Interviewer: The target is bacterial large ribosomal subunit protein uL22: MEMLSKINNLSVAPRKVRLAADLIRGKKISEAKTQMQFLTKGVADIILKVLKSAEANAKHNFKIADTDNLIVSKIFVDEGKKLKRSRPRARGSAYLVRKRTSHTTLVLSAGPTSSLRSGSINSESKNK

The starting minibinder is: DNEDAIEILKSILKRLKKIDEKIDDIIEETEDGEIKEILENLGEILIKIQIILIRFLVSLMNNQ

Here is the predicted structure of the unmutated complex.
Amino acid sequence: MEMLSKINNLSVAPRKVRLAADLIRGKKISEAKTQMQFLTKGVADIILKVLKSAEANAKHNFKIADTDNLIVSKIFVDEGKKLKRSRPRARGSAYLVRKRTSHTTLVLSAGPTSSLRSGSINSESKNK
Amino acid sequence: DNEDAIEILKSILKRLKKIDEKIDDIIEETEDGEIKEILENLGEILIKIQIILIRFLVSLMNNQ
């Protein structure tokens, strides 16, 4: 079972966000959050935002209470459209600054905690 | 020992993080596209170094 979450973010460095995505691919949510403490804040905040959104989706839509052991099975970053912003200048004219956007897609899957519980057979004579 | 190495790595990561955050601030204020590209490449290198050190830090912590 895969739980999908997508988020759109302003990013001036999509390549940096991709590097962080590569770091956390295959990791538990709890490990990913811990590792984001050591990255540049702009990148870490984007990854943390998508992780928290995916946790909320897992709790609300899939009724999973223990999200910390879910695995980041897929994560990828695509470049989105640029947004235009005005910046005031000291000489009385404004200029446009183009800000990159990105689409960060994250997929969670069930963690290996089932191996901890599957050592107990008491629930099962069921063949489902 | 591993605890000393862990604290040294955390200190290095903290410094790299602050440097790259300052680079991001400078990029935001820079109008020159050529200088901006140079700074973006530098920031990417810093992230790569951070990632290498994080993987090494995790390896040391898992040996505890």
């Amino acid at each position: 079972m895969e739980m999908l979450s997508k988020i759109n973010n302003l990013s001036v460095a999509p390549r940096k966000v991709r590097l962080a995505a590569d770091l956390i691919r295959g990791k538990k949510i709890s490990e990913a959050k811990t590792q984001m403490q050591f990255l540049t804040k702009g990148v870490a905040d984007i990854i943390l935002k998508v992780l928290k959104s995916a946790e909320a989706n897992a709790k609300h839509n899939f009724k999973i209470a223990d999200t910390d052991n879910l695995i980041v099975s897929k994560i990828f970053v695509d470049e989105g459209k640029k947004l235009k912003r005005s910046r005031p200048r000291a000489r009385g004219s404004a200029y446009l600054v183009r800000k990159r956007t990105s689409h960060t897609t994250l997929v969670l899957s069930a963690g290996p905690t089932s191996s901890l519980r599957s050592g107990s057979i008491n629930s099962e004579s069921k063949n489902k | 020992d591993n605890e000393d190495a862990i604290e040294i790595l955390k200190s290095i990561l903290k410094r790299l993080k602050k440097i790259d955050e300052k680079i991001d601030d400078i990029i935001e204020e820079t109008e020159d596209g050529e200088i901006k590209e140079i700074l973006e490449n530098l920031g990417e290198i810093l992230i790569k170094i951070q990632i290498i050190l994080i993987r090494f830090l995790v390896s040391l912590m898992n040996n505890q």

Designer: All structures and binding outcomes here are computed predictions rather than measurements.

Interviewer: The first candidate is E21→N/E44→T/Q50→M. In the binder's first helix, E21 contacts target T40 and K41. In its second, E44 forms a salt bridge with target R15, and Q50 touches target L39 and hydrogen-bonds to target T40. How does binding compare with the start?

Designer: It is predicted to be about the same, so the start remains the parent, the design we build on. N21 keeps a hydrogen bond to the target's K41 backbone, and M50 still meets target L39. The salt bridge and position 50's hydrogen bonds vanish, apparently at little net cost.

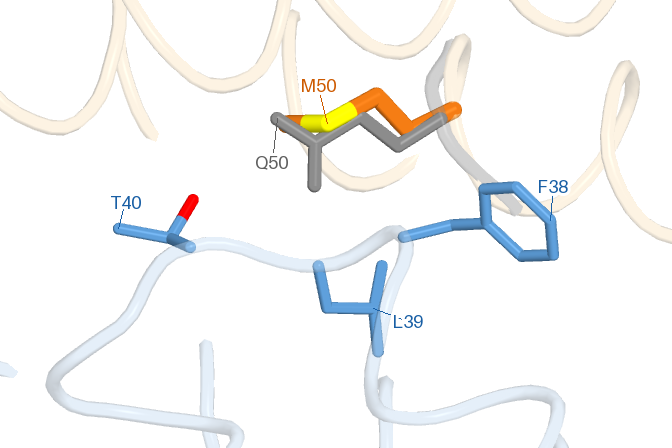
Q50→M, with the old side chain in gray, the new in orange, and target F38, L39 and T40 in blue. The close-ups each come from a single predicted structure, whose polar contacts are dashed; the text counts only contacts that most of the models share.

Interviewer: E21→N/I51→V/V58→F adds two second-helix changes to that same asparagine. I51 lies against target L19 and L23, and V58 against target Q35. Is this a downgrade?

Designer: No, a predicted upgrade, and it becomes the parent. V51 keeps both leucine contacts, while F58 spreads across target E31, T34, Q35 and F38. Binder E40 also replaces D20 in pairing with target K16. The ring's broader coverage plausibly helps, though its effect isn't isolated.

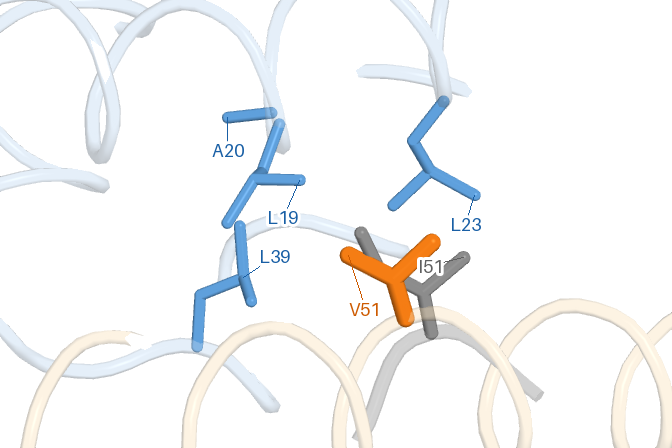
I51→V beside target L19, L23 and L39.

Interviewer: In E7→R/G43→S/K48→M, first-helix E7 has no lasting target contact. On the second helix, G43 grazes target K16 and K48 rests on target L19. Would binding get worse or better?

Designer: Better, by prediction, and all three mutations carry forward. S43 hydrogen-bonds to target K16, M48 stays on target L19, and R7 finds no partner. Serine supplies a hydroxyl that glycine lacks, and methionine probably suits a leucine neighbour better than charged lysine does.

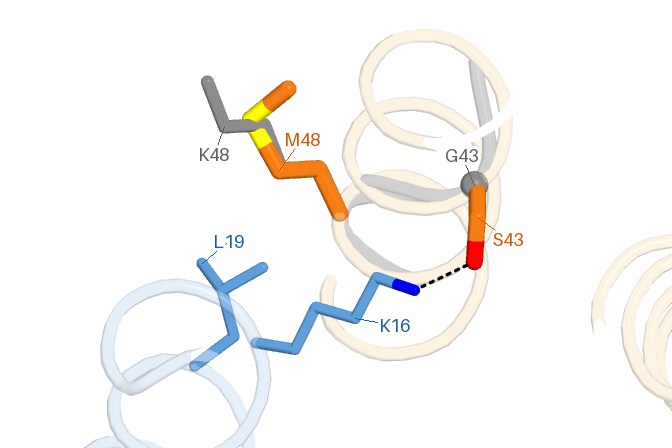
K48→M and G43→S with target K16 and L19.

Interviewer: Take N21→L/E28→N/I47→V. N21 bonds to the target's K41 backbone, first-helix E28 pairs with target K99, and second-helix I47 touches target K16 and L19. Would you expect a destabilised complex?

Designer: Yes, it is predicted to be less stable, so the parent stays. Leucine's side chain cannot make the hydrogen bond, N28 loses the salt bridge, and V47 keeps only target L19. Any of these losses could outweigh a new bond from binder N62 to target E31.

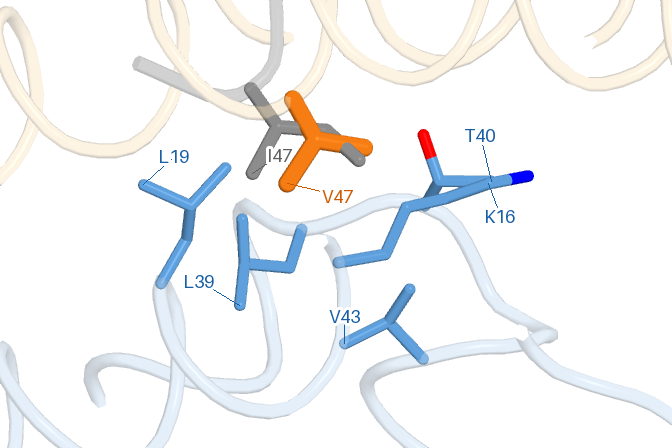
I47→V near target K16 and L19.

Interviewer: With K17→M/Q50→V, first-helix K17 starts out bonded to the target's Q37 backbone and Q50 to target T40, both touching target L39. True or false: this binds less tightly.

Designer: True, far less tightly in the prediction. M17 lies against target L39 and T40, but V50 hardly reaches the surface, and neither keeps its hydrogen bonds. Binder N21 and E40 lose their polar links too, suggesting that the disturbance spreads.

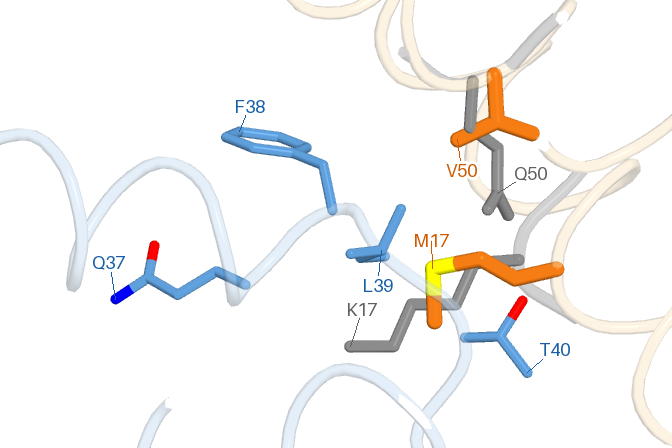
K17→M and Q50→V with target Q37, F38, L39 and T40.

Interviewer: Consider I27→V/E44→D/F58→L. First-helix I27 brushes target K16, E44 contacts target R15 and K16, and F58 covers target E31, T34, Q35 and F38. Might it bind more poorly?

Designer: Yes, much poorer binding is expected. D44 preserves the salt bridge to target R15, but V27 loses contact and L58 reaches only target Q35. Binder D24 also loses its salt bridge to target K16. Removing the aromatic ring is a likely contributor.

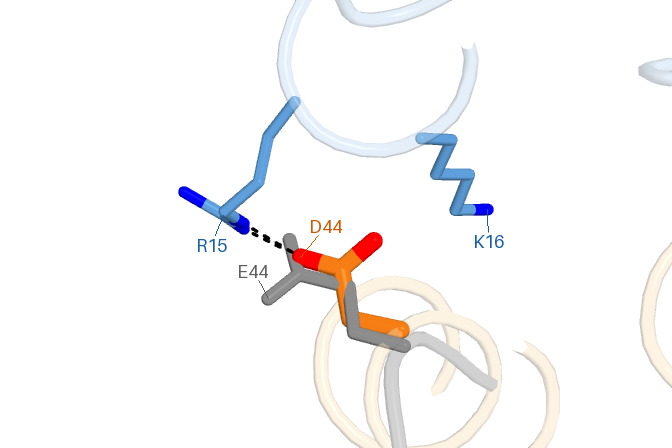
E44→D beside target R15 and K16.

Interviewer: In N21→E/S59→Y, N21 has its bond to the target's K41 backbone, while second-helix S59 has no regular partner. How does this compare with the parent?

Designer: Modelled binding is about equal, so neither mutation is kept. E21 makes the same bond and adds contact with target T40 and K41, while Y59 stays unengaged. Position 21 seems to accept either polar residue.

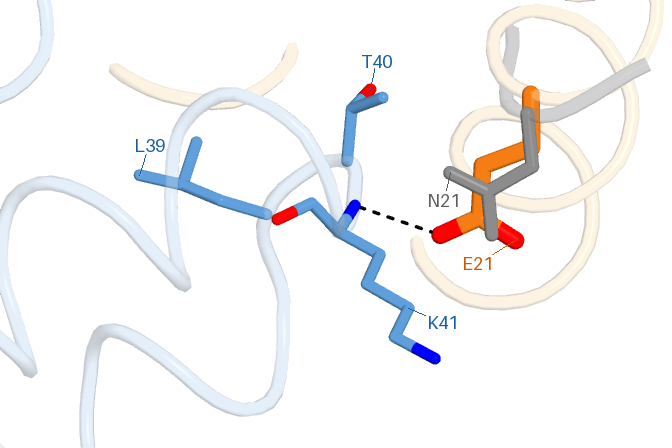
N21→E with target L39, T40 and K41.

Interviewer: For D20→H/V51→M/L57→M, first-helix D20 hydrogen-bonds to target T40, V51 meets target L19 and L23, and second-helix L57 touches target F38. Should this count as a downgrade?

Designer: Yes, a large predicted downgrade. Each replacement keeps its neighbours, but H20 loses the hydrogen bond. Binder N21 and D24 now bond to target T40 while Q50 loses a bond there. D24 also gives up target K16, and F58 leaves target F38. Bulkier side chains may be shifting the fit.

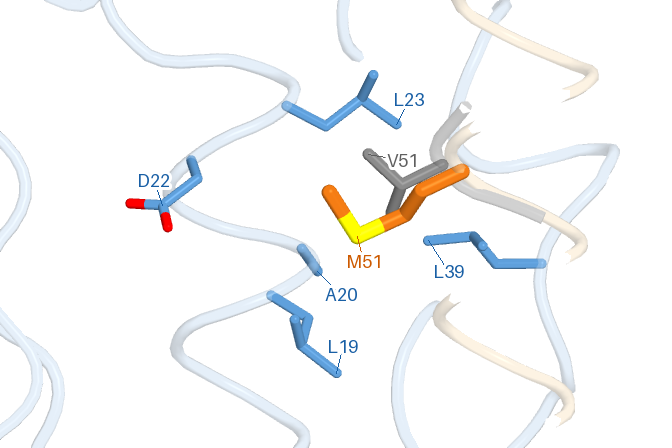
V51→M among target L19, D22 and L23.

Interviewer: Then D24→Q/I47→V/F58→Y. First-helix D24 pairs with target K16, I47 touches target K16 and L19, and F58 spans its patch around target Q35. Worse or better?

Designer: Worse, as modelled. Neutral Q24 cannot form the salt bridge, and Y58 loses target T34, while V47 keeps both partners here. The missing charge or the added hydroxyl could be responsible.

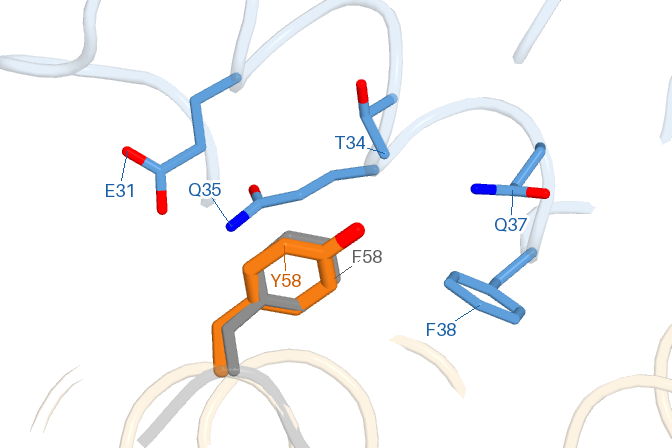
F58→Y with target E31, T34, Q35 and F38.

Interviewer: K10→R/L13→F/F58→Y changes residues that all touch target F38, with K10 and L13 reaching from the first helix. Would that destabilise the complex?

Designer: Yes, lower stability is predicted. F13 holds on to target F38, but R10 only skims it, and Y58 retains just target E31 and Q35. Tyrosine again covers less than phenylalanine, hinting that its hydroxyl fits awkwardly.

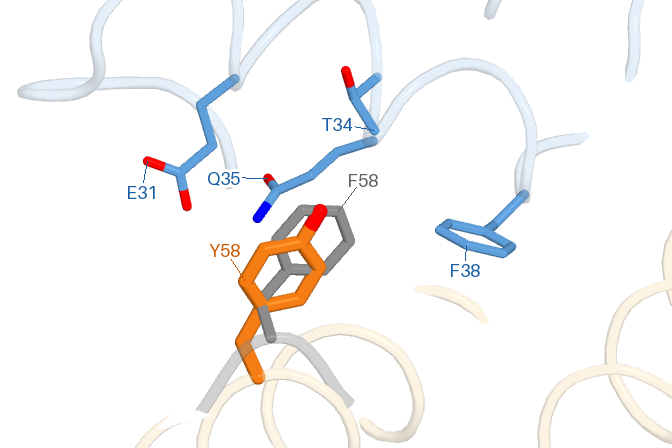
F58→Y near target E31, T34, Q35 and F38.

Interviewer: In R7→K/D20→S/N62→R, R7 has no partner, D20 bonds to target T40, and N62, late in the second helix, grazes target E31. True or false: binding weakens.

Designer: False; computed binding is roughly equal, and the parent stands. S20 keeps the hydrogen bond, and R62 forms a salt bridge with target E31. Binder N21 and D24 gain bonds to target T40 as Q50 loses one. Position 20 apparently can do without its charge.

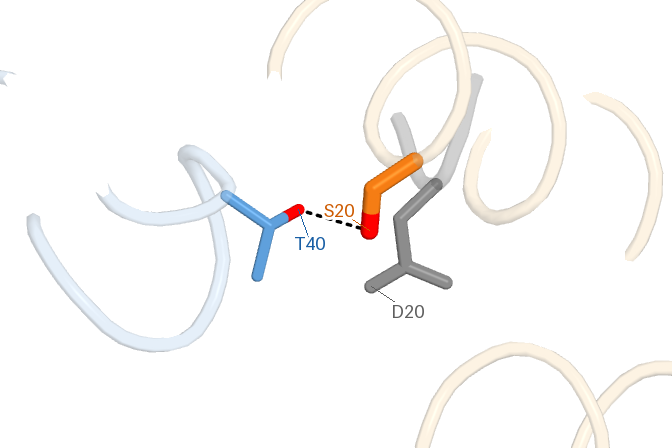
D20→S beside target T40.

Interviewer: N21→E/V51→I/F58→V restores three starting residues. N21 currently bonds to target K41, V51 meets target L19 and L23, and F58 covers the patch around target Q35. Might binding suffer?

Designer: Yes, poorer binding is expected. E21 and I51 keep those contacts, but V58 scarcely reaches target Q35. Since N21→E is tolerated alongside S59→Y, losing the ring is the likeliest cause, although I51 may contribute.

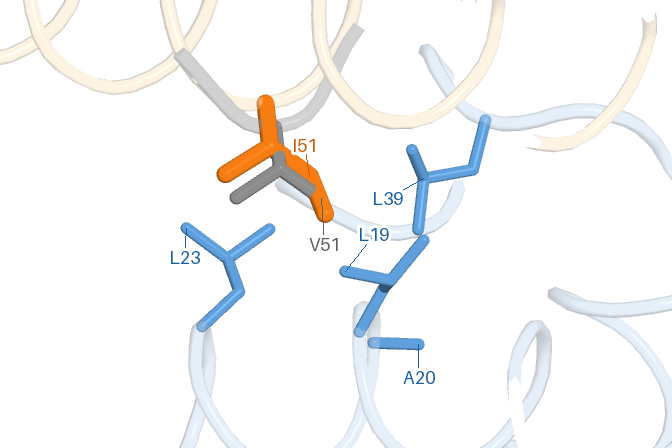
V51→I with target L19, L23 and L39.

Interviewer: Now E31→W/S43→Q/I54→Y. The binder's loop residue E31 pairs with target R91, S43 bonds to target K16, and second-helix I54 nestles among target L23, Q35, F38 and L39. How does this candidate bind?

Designer: Far more weakly than the parent, by prediction. Its placement on the target is too uncertain for contacts to explain the result. Tyrosine may be too large for the space isoleucine fills, but that is conjecture.

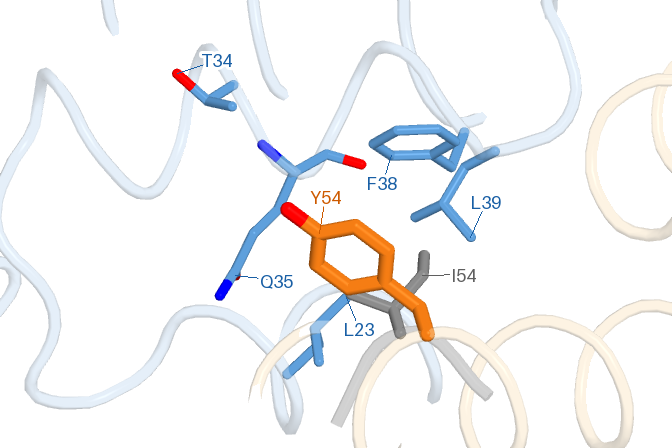
I54→Y among target L23, Q35, F38 and L39.

Interviewer: In K17→Q/V51→W, K17 contacts target Q37 and L39, and V51 sits against target L19 and L23. Is this a step down?

Designer: Yes, a predicted step down. Yet Q17 bonds to the backbone of target Q37 and L39, and W51 keeps both leucines, adding target D22 and a backbone bond to target L19. These contacts don't explain the decline.

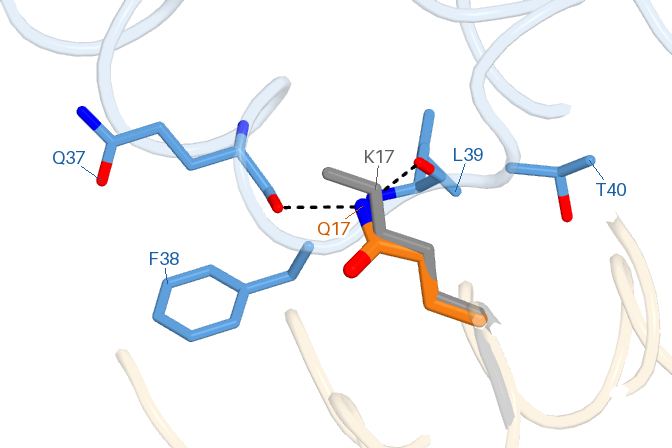
K17→Q beside target Q37, F38 and L39.

Interviewer: For K10→F/K17→S/Q50→L, K10 rests on target F38, K17 bonds to target Q37, and Q50 to target T40. Would this make binding worse or better?

Designer: Worse, the prediction says. F10 keeps target F38 and L50 touches target L39, but the hydrogen bonds from positions 17 and 50 disappear. Serine is probably too short to reach as lysine does.

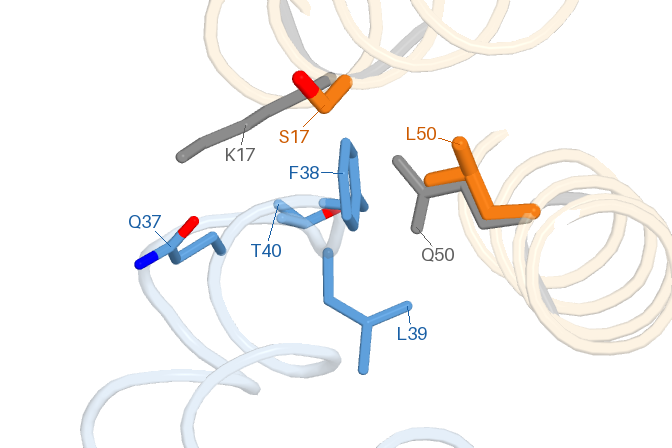
Q50→L and K17→S with target Q37, F38, L39 and T40.

Interviewer: With L13→W/Q50→V, L13 begins against target F38, and Q50 against target L39 and T40. Do you expect destabilisation?

Designer: Yes, a large loss of stability is predicted. W13 adds a bond to the target's F38 backbone, but V50 keeps only target L39. Binder K10 loses target F38, and F58 loses target E31. Methionine is tolerated at 50 in the first candidate, so lost hydrogen bonds seem an incomplete explanation. Valine's short, branched shape or tryptophan's bulk may matter.

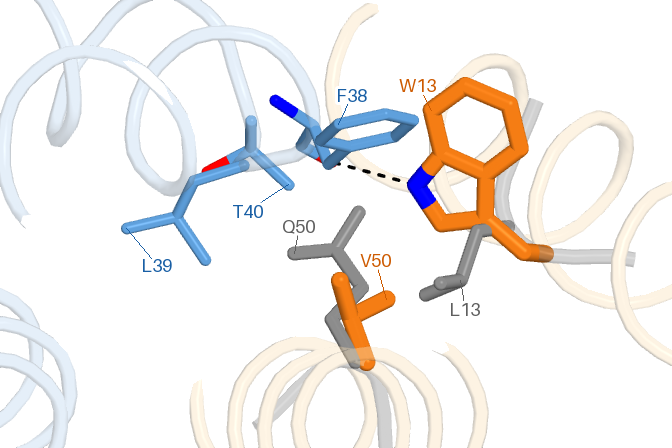
Q50→V and L13→W with target F38, L39 and T40.

Interviewer: In E3→S/K36→D, first-helix E3 makes no lasting contact, and second-helix K36 sits near target R87, another positive charge. True or false: this binds less tightly.

Designer: False; it is predicted to bind more tightly and becomes the parent. D36 forms a salt bridge with target K99, and binder I27 gains a backbone hydrogen bond to that lysine. S3 remains unengaged, so trading repulsion for attraction is the likely reason, though the mutations come together.

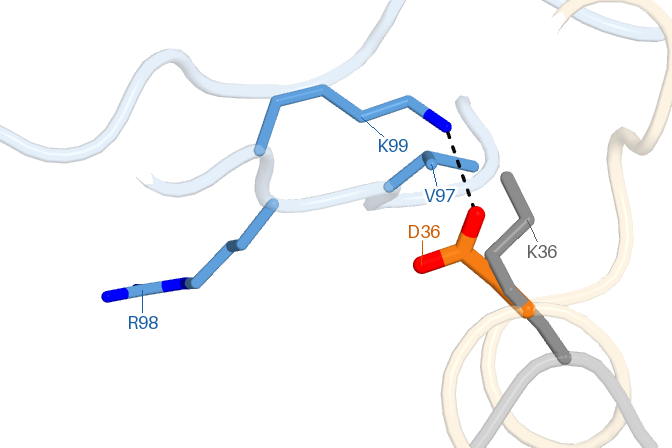
K36→D near target V97, R98 and K99.

Interviewer: Which design is best overall?

Designer: The one carrying E3→S/E7→R/E21→N/K36→D/G43→S/K48→M/I51→V/V58→F. It has a confidently modelled interface and is predicted to bind far better than the start. Its sequence is: DNSDAIRILKSILKRLKKIDNKIDDIIEETEDGEIDEILENLSEILIMIQVILIRFLFSLMNNQ

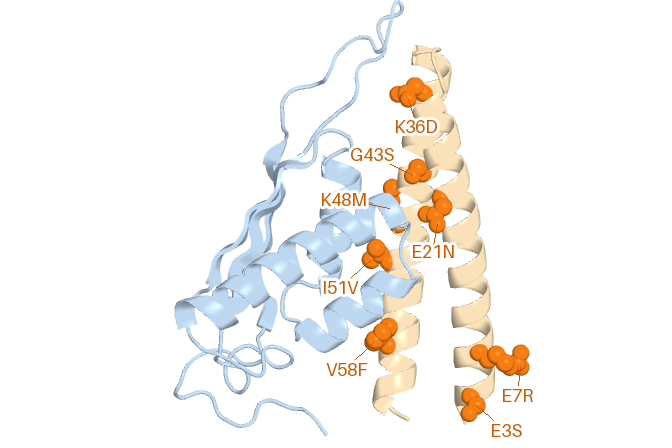
The final complex, with the target in pale blue, the binder in pale orange, and side chains that differ from the start as orange spheres.

Interviewer: What does this target want from a binder?

Designer: The predictions favor a closely fitted hydrophobic centre. Binder I47, M48, V51 and I54 cover the target's L19, L23 and L39, while binder K10, L13, L57 and F58 surround target F38. Phenylalanine looks best at 58, covering more than valine, leucine or tyrosine.

Beside that centre, they favor polar side chains at binder 17, 20, 21 and 50 that can hydrogen-bond to the target's Q37 to K41 stretch, with some latitude at 20, 21 and 50. The target's positive residues suit acidic or hydroxyl partners: binder D24, E40 and S43 for target K16, E44 for target R15, E31 for target R89, and D36 for target K99.

They lean against a positive charge at binder 36, bulky replacements at 51 or 54, valine at 47 or 50, and giving up K17. Because these mutations all come in combinations, each preference remains an inference.